User: The target is a DUF736 domain-containing protein from Alphaproteobacteria: MAIIGTFTKNENGSGFSGSVKTLTLNVKARFVPTEGESERGPDYRIFAGAAVECGAAWKKIARETQREYLSVKLDDPTLLAPIYASLFEAEDGESFNLLWSRRNSD
The starting antibody Fv is: VH: EVQLVESGGGLVQPGGSLKLSCAASGFTFSRYVMNWVRQAPGKGLEWVARIFKRSWDYDTYYADSVKDRFTISRDDSKNTAYLQMNNLKTEDTAVYYCARANTEKEFRIDYWGQGTLVTVSS VL: QTVVTQEPSLTVSPGGTVTLTCGSSTGAVDTDNNPNWVQQKPGQAPRGLIGSTSNRLSGTPARFSGSLLGGKAALTLSGVQPEDEAEYYCLLVHDIVFVFGGGTKLTVL

This is the structural model for those sequences.
């Protein structure tokens, strides 16, 4: 399990801003809230830089803790495969960590 | 010390409205999920509503019995949670408690207020 | 329509041991149901005792223990004291909804 990004909640309560950093990625990113009208649509769309949409996120509740988190998918033609991660609030109560782990069968 | 103090209860006719307040002190209010739980006279506890933290856009959840009539909210700058109750019915008569949920590691309802009585009667 | 079921009343002698149970109409209770136990003495506000199945909250005496037992949540009092006479509520989480049991009136005689 690795932290591949760090984010903060925007001051006006509309989404998150931060960065994604891996061996091949080092980009600023934003989580932008959607209208949320679709039952299966994402709760956030994810943009790299000013305007490149590169992913989506869905609100989830962790069963054992009842904490909210985001299930995150990042995808782009330059990626070999989609990146699946989770956005959790950090212990400092102010920042959010984008957590990635290697899946067993892939 | 952790304290939760409810206020705003009283006598109201069916169809009326009330707004309850829960003033919090002794902890960092903005880091906790807040709940309302009620207890009708001579009856058990019933969960009413839950409001999450600012980090998750203050998402709210309600018991079916109060959905669309009650609204939970919070003002972190005032360390206060609220319950707006509209279209009140006689079965809403109860002592209303606010309760703090700790979700840092494991889910716990760890502190309760003293309650405020709401009486809905003709 | 989930129903959480507790014994309506139980009696125990001072110094004795008693176990309260908490079952769910949806099936066996497990840690994903996050059992919480709440004490309420007559004329008083509720007080949290146990969270997350077995974790004692601050100020909960060691004679209170929480567990899972036979597909139910359980609260065991060992060495019961007269001041333990109270009503005890179980809270279970089903997805995002919180459901209280009807409460157990514990009489200490």
């Amino acid at each position: 399990m690795a932290i591949i990004g760090t984010f903060t909640k925007n001051e006006n309560g509309s989404g998150f801003s931060g960065s994604v950093k891996t061996l091949t990625l080092n980009v600023k990113a934003r989580f932008v809230p959607t209208e949320g009208e679709s039952e299966r649509g994402p709760d956030y769309r994810i943009f790299a830089g000013a305007a490149v949409e590169c992913g989506a996120a869905w609100k989830k509740i962790a069963r054992e803790t009842q904490r909210e988190y985001l299930s995150v998918k990042l995808d782009d033609p330059t990626l070999l495969a989609p990146i699946y991660a989770s956005l959790f609030e950090a212990e400092d109560g102010e920042s959010f960590n984008l957590l990635w782990s290697r899946r067993n069968s892939d | 010390e952790v304290q939760l103090v409810e206020s705003g209860g009283g006598l109201v006719q069916p169809g009326g409205s009330l707004k309850l307040s829960c003033a919090a002190s002794g902890f960092t209010f903005s880091r906790y999920v807040m709940n309302w739980v009620r207890q009708a006279p001579g009856k058990g506890l019933e969960w009413v509503a839950r409001i999450f933290k600012r980090s998750w856009d203050y998402d709210t959840y309600y018991a079916d019995s109060v959905k669309d009539r009650f609204t939970i909210s919070r003002d972190d700058s005032k360390n206060t949670a609220y319950l707006q109750m509209n279209n009140l019915k006689t079965e809403d008569t109860a002592v209303y408690y606010c309760a703090r949920a700790n979700t840092e590691k494991e889910f716990r309802i760890d502190y309760w207020g003293q309650g405020t009585l709401v009486t809905v009667s003709s | 329509q989930t129903v959480v079921t507790q014994e309506p009343s139980l009696t125990v002698s001072p110094g004795g041991t008693v176990t309260l149970t908490c079952g769910s109409s949806t099936g066996a209770v497990d840690t994903d149901n996050n059992p919480n136990w709440v004490q309420q003495k007559p004329g008083q506000a509720p007080r949290g005792l146990i969270g997350s199945t077995s974790n004692r909250l601050s100020g909960t005496p060691a004679r209170f223990s929480g567990s899972l037992l036979g597909g139910k949540a359980a609260l065991t009092l060992s060495g019961v004291q007269p001041e333990d006479e109270a009503e005890y509520y179980c809270l279970l989480v089903h997805d995002i909804v919180f459901v209280f049991g009807g409460g157990t009136k514990l009489t200490v005689l």
Where do they meet?

Expert: The heavy chain (HC) sets CDR-H2 against target strands carrying K9, K59, I61, E68 to L70, E89 and F96. CDR-H3 and the light chain (LC) meet the target stretch from R63 to Q66. Numbering is sequential along each chain. The structures and binding effects, however plausible, are computed rather than measured.

User: What does HC F107K do in CDR-H3?

Expert: It scores below the starting design, our reference. The phenylalanine rests against target T65 and Q66, while the lysine variant cannot be placed reliably. A positive charge may be unwelcome here.

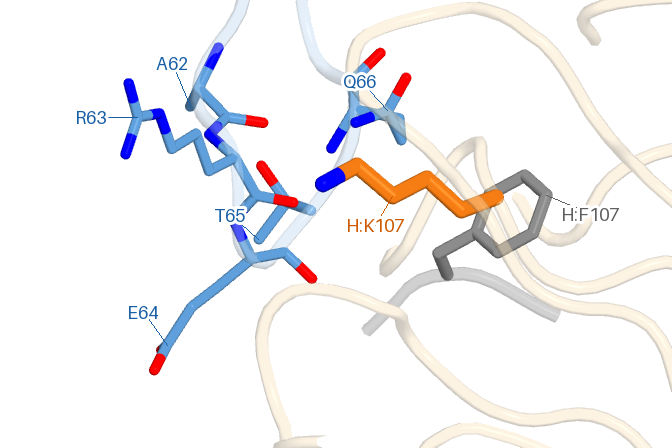
HC F107K overlaid on the earlier pose, with the old side chain gray, the new one orange and target A62 to Q66 blue. Throughout, dashed lines are the polar contacts of just the one model drawn; the text goes by what most predictions agree on, which may be fewer bonds.

User: And HC F52I, in CDR-H2?

Expert: The modelled interface deteriorates sharply. The ring lies against target I61 and E68, and no dependable pose emerges with isoleucine. Hydrophobicity alone seems insufficient, so the flat shape may matter.

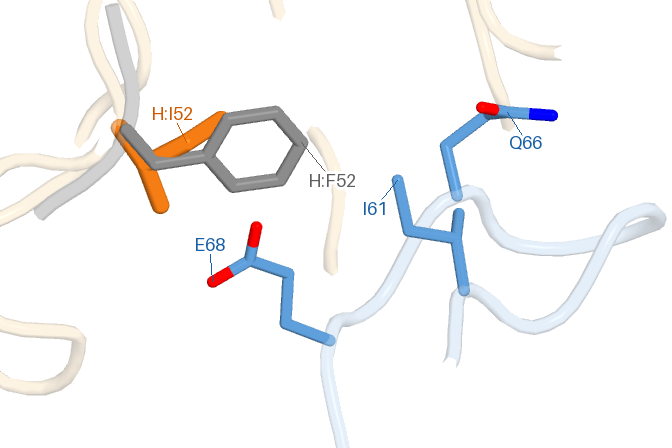
HC F52I beside target I61, Q66 and E68.

User: How about HC S55K in that loop?

Expert: This swap is computed to be highly unfavorable. The small serine sits against target F96, where a long, charged lysine may not fit, though the variant's geometry is uncertain.

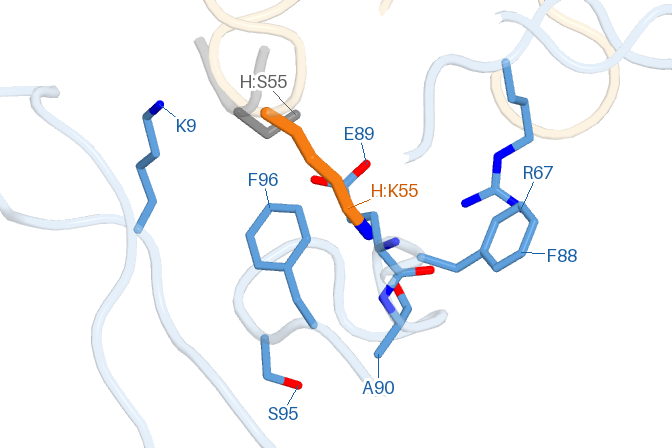
HC S55K on the earlier pose, near target K9, E89 and F96.

User: What about LC V93E, in CDR-L3?

Expert: It underperforms in silico. Valine contacts target Q66; glutamate yields no trustworthy structure. The cost may come from partly burying a charge.

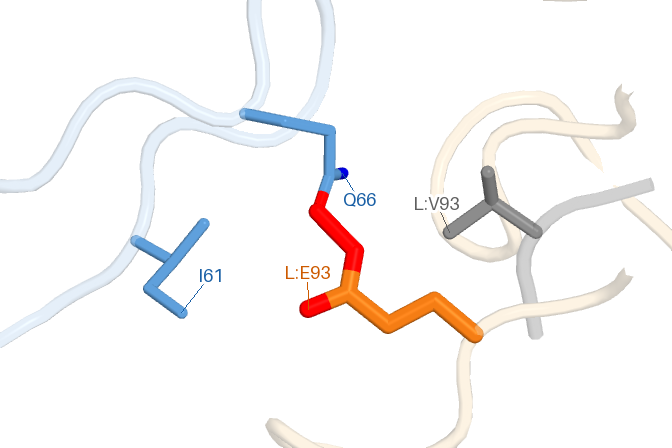
LC V93E with target I61 and Q66.

User: And HC W56K, back in CDR-H2?

Expert: The modelled interaction gets much weaker. Tryptophan covers target E68, Y69 and L70. The lysine's placement is unresolved, but a thin, charged chain probably cannot replace a ring on that strand.

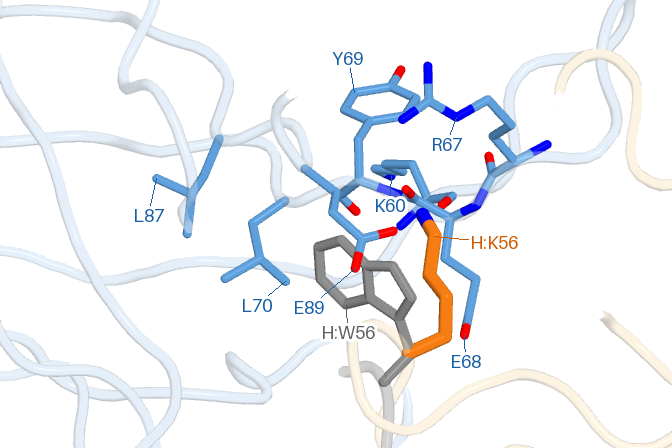
HC W56K on the earlier pose, by target E68, Y69 and L70.

User: What happens with HC F52H?

Expert: It scores below the reference, without a reliable pose. The drop is smaller than with isoleucine, suggesting that a flat ring helps against target I61 and E68, but that histidine is too small or polar to match phenylalanine.

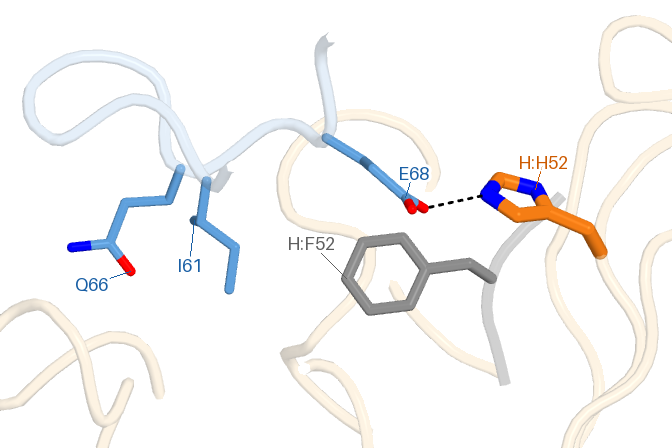
HC F52H beside target I61, Q66 and E68.

User: And HC F107T?

Expert: The modelled interface deteriorates. Threonine branches close to the backbone and may fit poorly where phenylalanine meets target T65 and Q66, though its own contacts are uncertain.

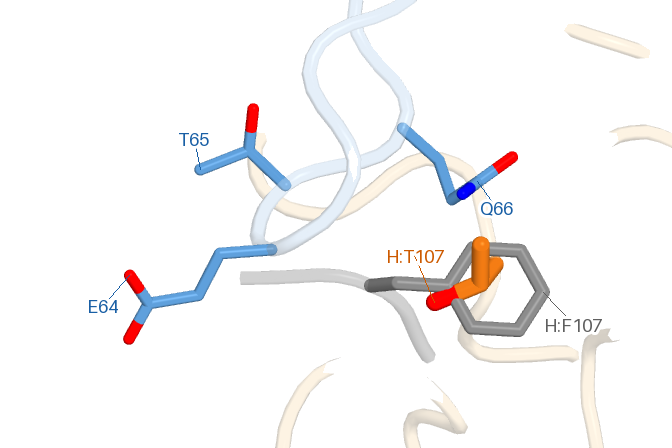
HC F107T near target E64, T65 and Q66.

User: How does HC D59M fare in CDR-H2?

Expert: It is computed to be unfavorable. Aspartate forms a salt bridge with target K59. The variant has no settled pose, but neutral methionine cannot keep that charge pair, which likely explains the loss.

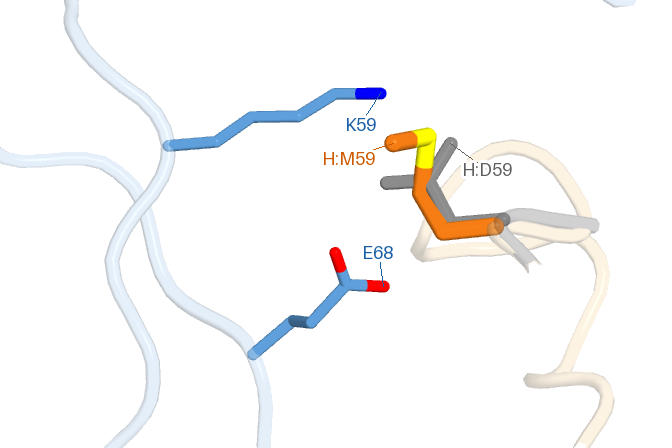
HC D59M on the earlier pose, with target K59 and E68.

User: What about HC T103N, in CDR-H3?

Expert: The modelled interaction gets stronger, and this variant becomes the reference. Threonine only grazes target T65, Q66 and R67. Asparagine hydrogen-bonds to the Q66 backbone and rests against R67, probably because its amide reaches farther. HC D57 also gains contact with target S14.

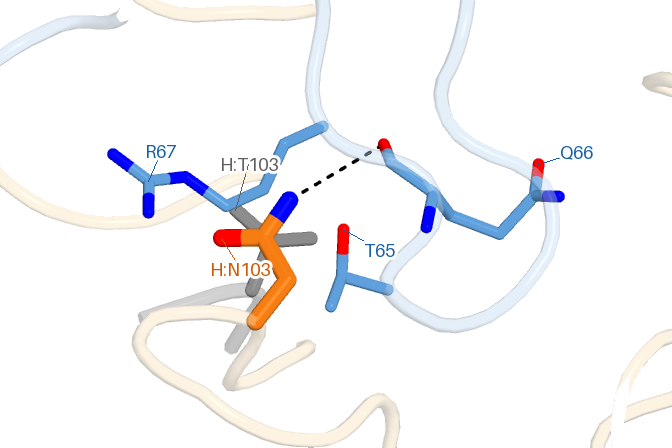
HC T103N beside target T65, Q66 and R67.

User: And HC K53I, in CDR-H2?

Expert: It scores far below the new reference. Lysine pairs with target E89, and with isoleucine the complex cannot be modelled with confidence. Leaving that acid without its partner is a plausible cause.

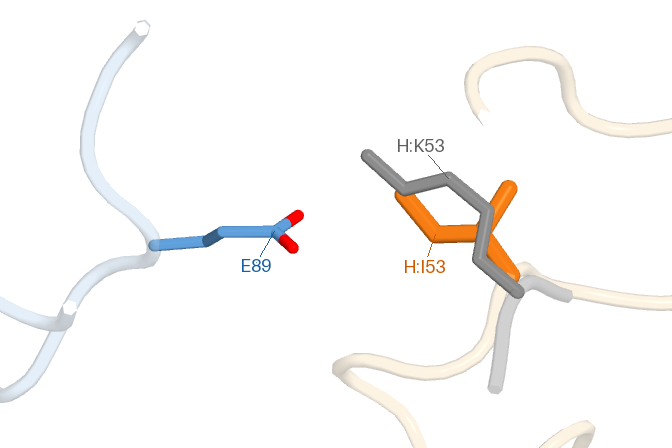
HC K53I on the earlier pose, near target E89.

User: What does LC D32E do in CDR-L1?

Expert: It scores about level, so the reference stays. Aspartate touches target R63 but lies near the like-charged E64. Glutamate touches both and presumably keeps the repulsion. Elsewhere, the contact between HC D57 and target S14 becomes a hydrogen bond.

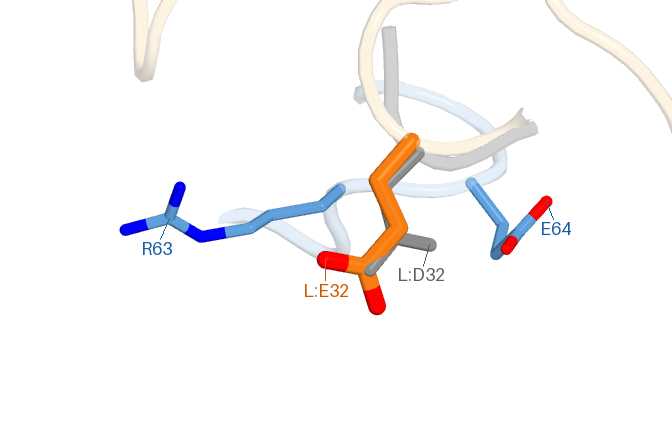
LC D32E with target R63 and E64.

User: How about HC F107N?

Expert: The swap is computed to be roughly neutral and is not kept. Asparagine preserves contact with target Q66, and a backbone-to-backbone hydrogen bond replaces the packing on target T65. The HC S55 backbone also bonds to target K9 and LC T31 meets target E64, while HC N103 loses its packing on target R67. These changes may offset one another, so the ring appears replaceable.

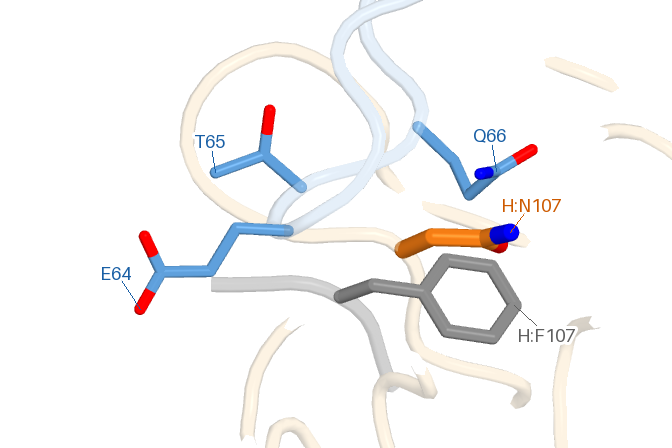
HC F107N near target E64, T65 and Q66.

User: And HC R50A, in CDR-H2?

Expert: The modelled interaction gets weaker. Arginine hydrogen-bonds to target Q66, which alanine's methyl cannot do. That is the likely cost, although the new arrangement is unclear.

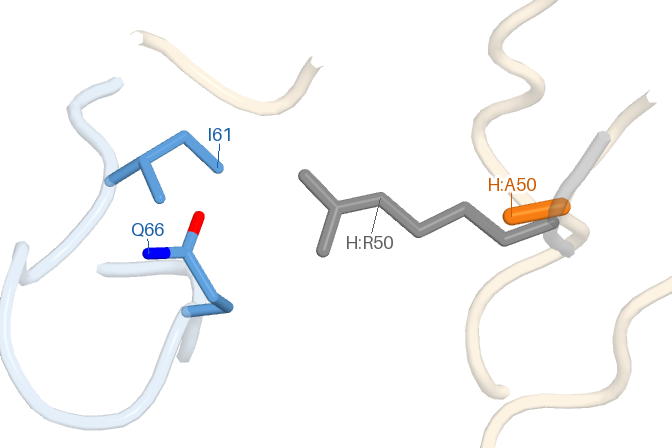
HC R50A with target I61 and Q66.

User: What about LC F98Y, in CDR-L3?

Expert: It roughly ties in silico, leaving the reference unchanged. Either ring only brushes target Q66. HC R50 and the LC D95 backbone lose their hydrogen bonds to that glutamine, while HC D57 trades packing on target S14 for a hydrogen bond. The contacts do not readily explain the tie.

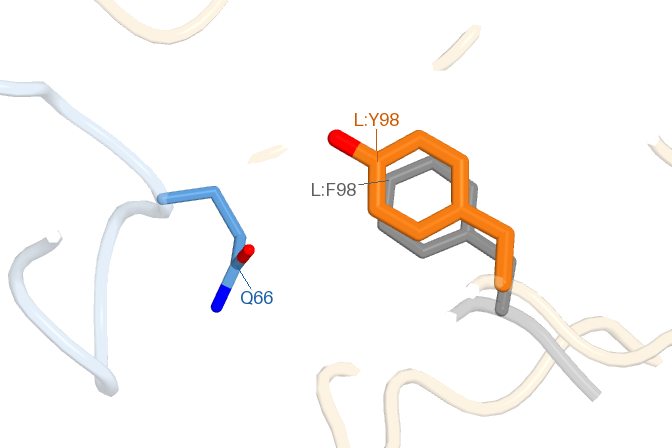
LC F98Y beside target Q66.

User: How does HC W56N fare?

Expert: It underperforms badly in silico. In the current reference, tryptophan touches target F16 and F96 as well as E68, Y69 and L70. Asparagine gives no dependable pose and is probably too small and polar for this largely hydrophobic patch.

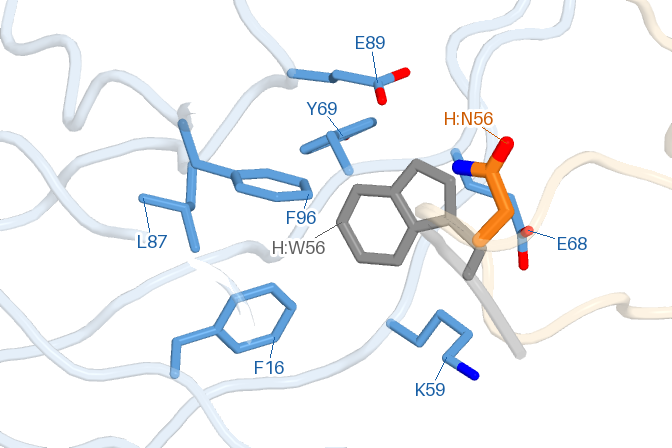
HC W56N on the earlier pose, among target F16, E68, Y69 and F96.

User: And HC W56K again, now alongside HC T103N?

Expert: Once more the modelled interface deteriorates sharply. The lysine variant cannot be positioned with confidence, and the CDR-H3 swap apparently does not compensate for removing the ring from that patch.

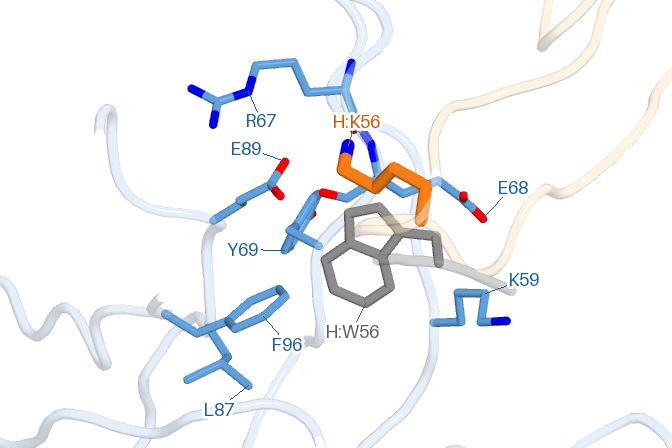
HC W56K on the earlier pose, near target E68, Y69 and F96.

User: What happens with LC D32G?

Expert: It outperforms the reference in silico and replaces it. Glycine hardly reaches target R63 or E64, but the acid beside E64 is gone, and LC D30 gains a salt bridge with target R63. Since glutamate makes little difference here, relief of repulsion is a reasonable inference, perhaps helped by loop flexibility. The gain comes despite HC D57 losing contact with target S14 and LC D95 losing its backbone bond to target Q66.

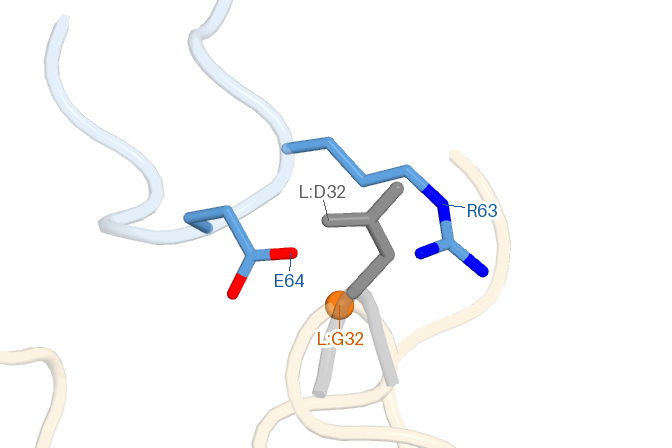
LC D32G with target R63 and E64.

User: And HC W56F?

Expert: The modelled interaction gets much stronger, and the swap is kept. In this reference, tryptophan contacts target E68, Y69, L70 and F96. Phenylalanine retains these, adds target F16 and makes a backbone hydrogen bond to target K59. Nearby, HC R54 settles against target K9, and HC D57 regains target S14. Taken with the lysine and asparagine variants, this suggests the patch prefers a nonpolar ring, with the smaller one seating better.

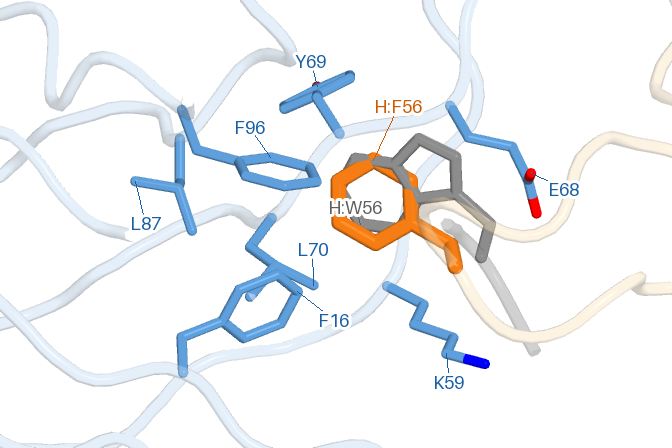
HC W56F among target F16, K59, E68, Y69, L70 and F96.

User: Which design comes out best overall?

Expert: The one combining HC T103N, LC D32G and HC W56F. It scores far above the start, with a confidently predicted interface.

Its sequence is: VH: EVQLVESGGGLVQPGGSLKLSCAASGFTFSRYVMNWVRQAPGKGLEWVARIFKRSFDYDTYYADSVKDRFTISRDDSKNTAYLQMNNLKTEDTAVYYCARANNEKEFRIDYWGQGTLVTVSS VL: QTVVTQEPSLTVSPGGTVTLTCGSSTGAVDTGNNPNWVQQKPGQAPRGLIGSTSNRLSGTPARFSGSLLGGKAALTLSGVQPEDEAEYYCLLVHDIVFVFGGGTKLTVL

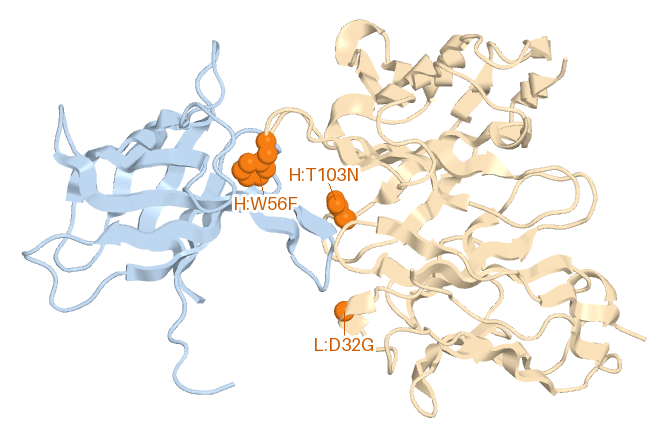
The final complex, with the target pale blue, the binder pale orange and the changed side chains as orange spheres.

User: So what does this target want from a binder?

Expert: The predictions favor a CDR-H2 that lays rings on the target's strands: phenylalanine at HC 56 against target F16, Y69, L70 and F96, and at HC 52 against target I61 and E68. Around them they favor a small serine at HC 55 and complementary charges, with HC K53 facing target E89 and HC D59 facing target K59.

Around target Q66, they favor hydrogen bonds from HC R50 and HC N103, plus a compact, nonpolar LC V93. HC 107 accepts phenylalanine or asparagine, but fares worse with lysine or threonine. At LC 32, glycine is preferred to an acid near target E64.

By the same predictions, the main things to avoid are lysine or asparagine at HC 56, lysine at HC 55, replacing the phenyl ring at HC 52, a negative charge at LC 93, and hydrophobic replacements for the salt-bridging HC K53 and HC D59.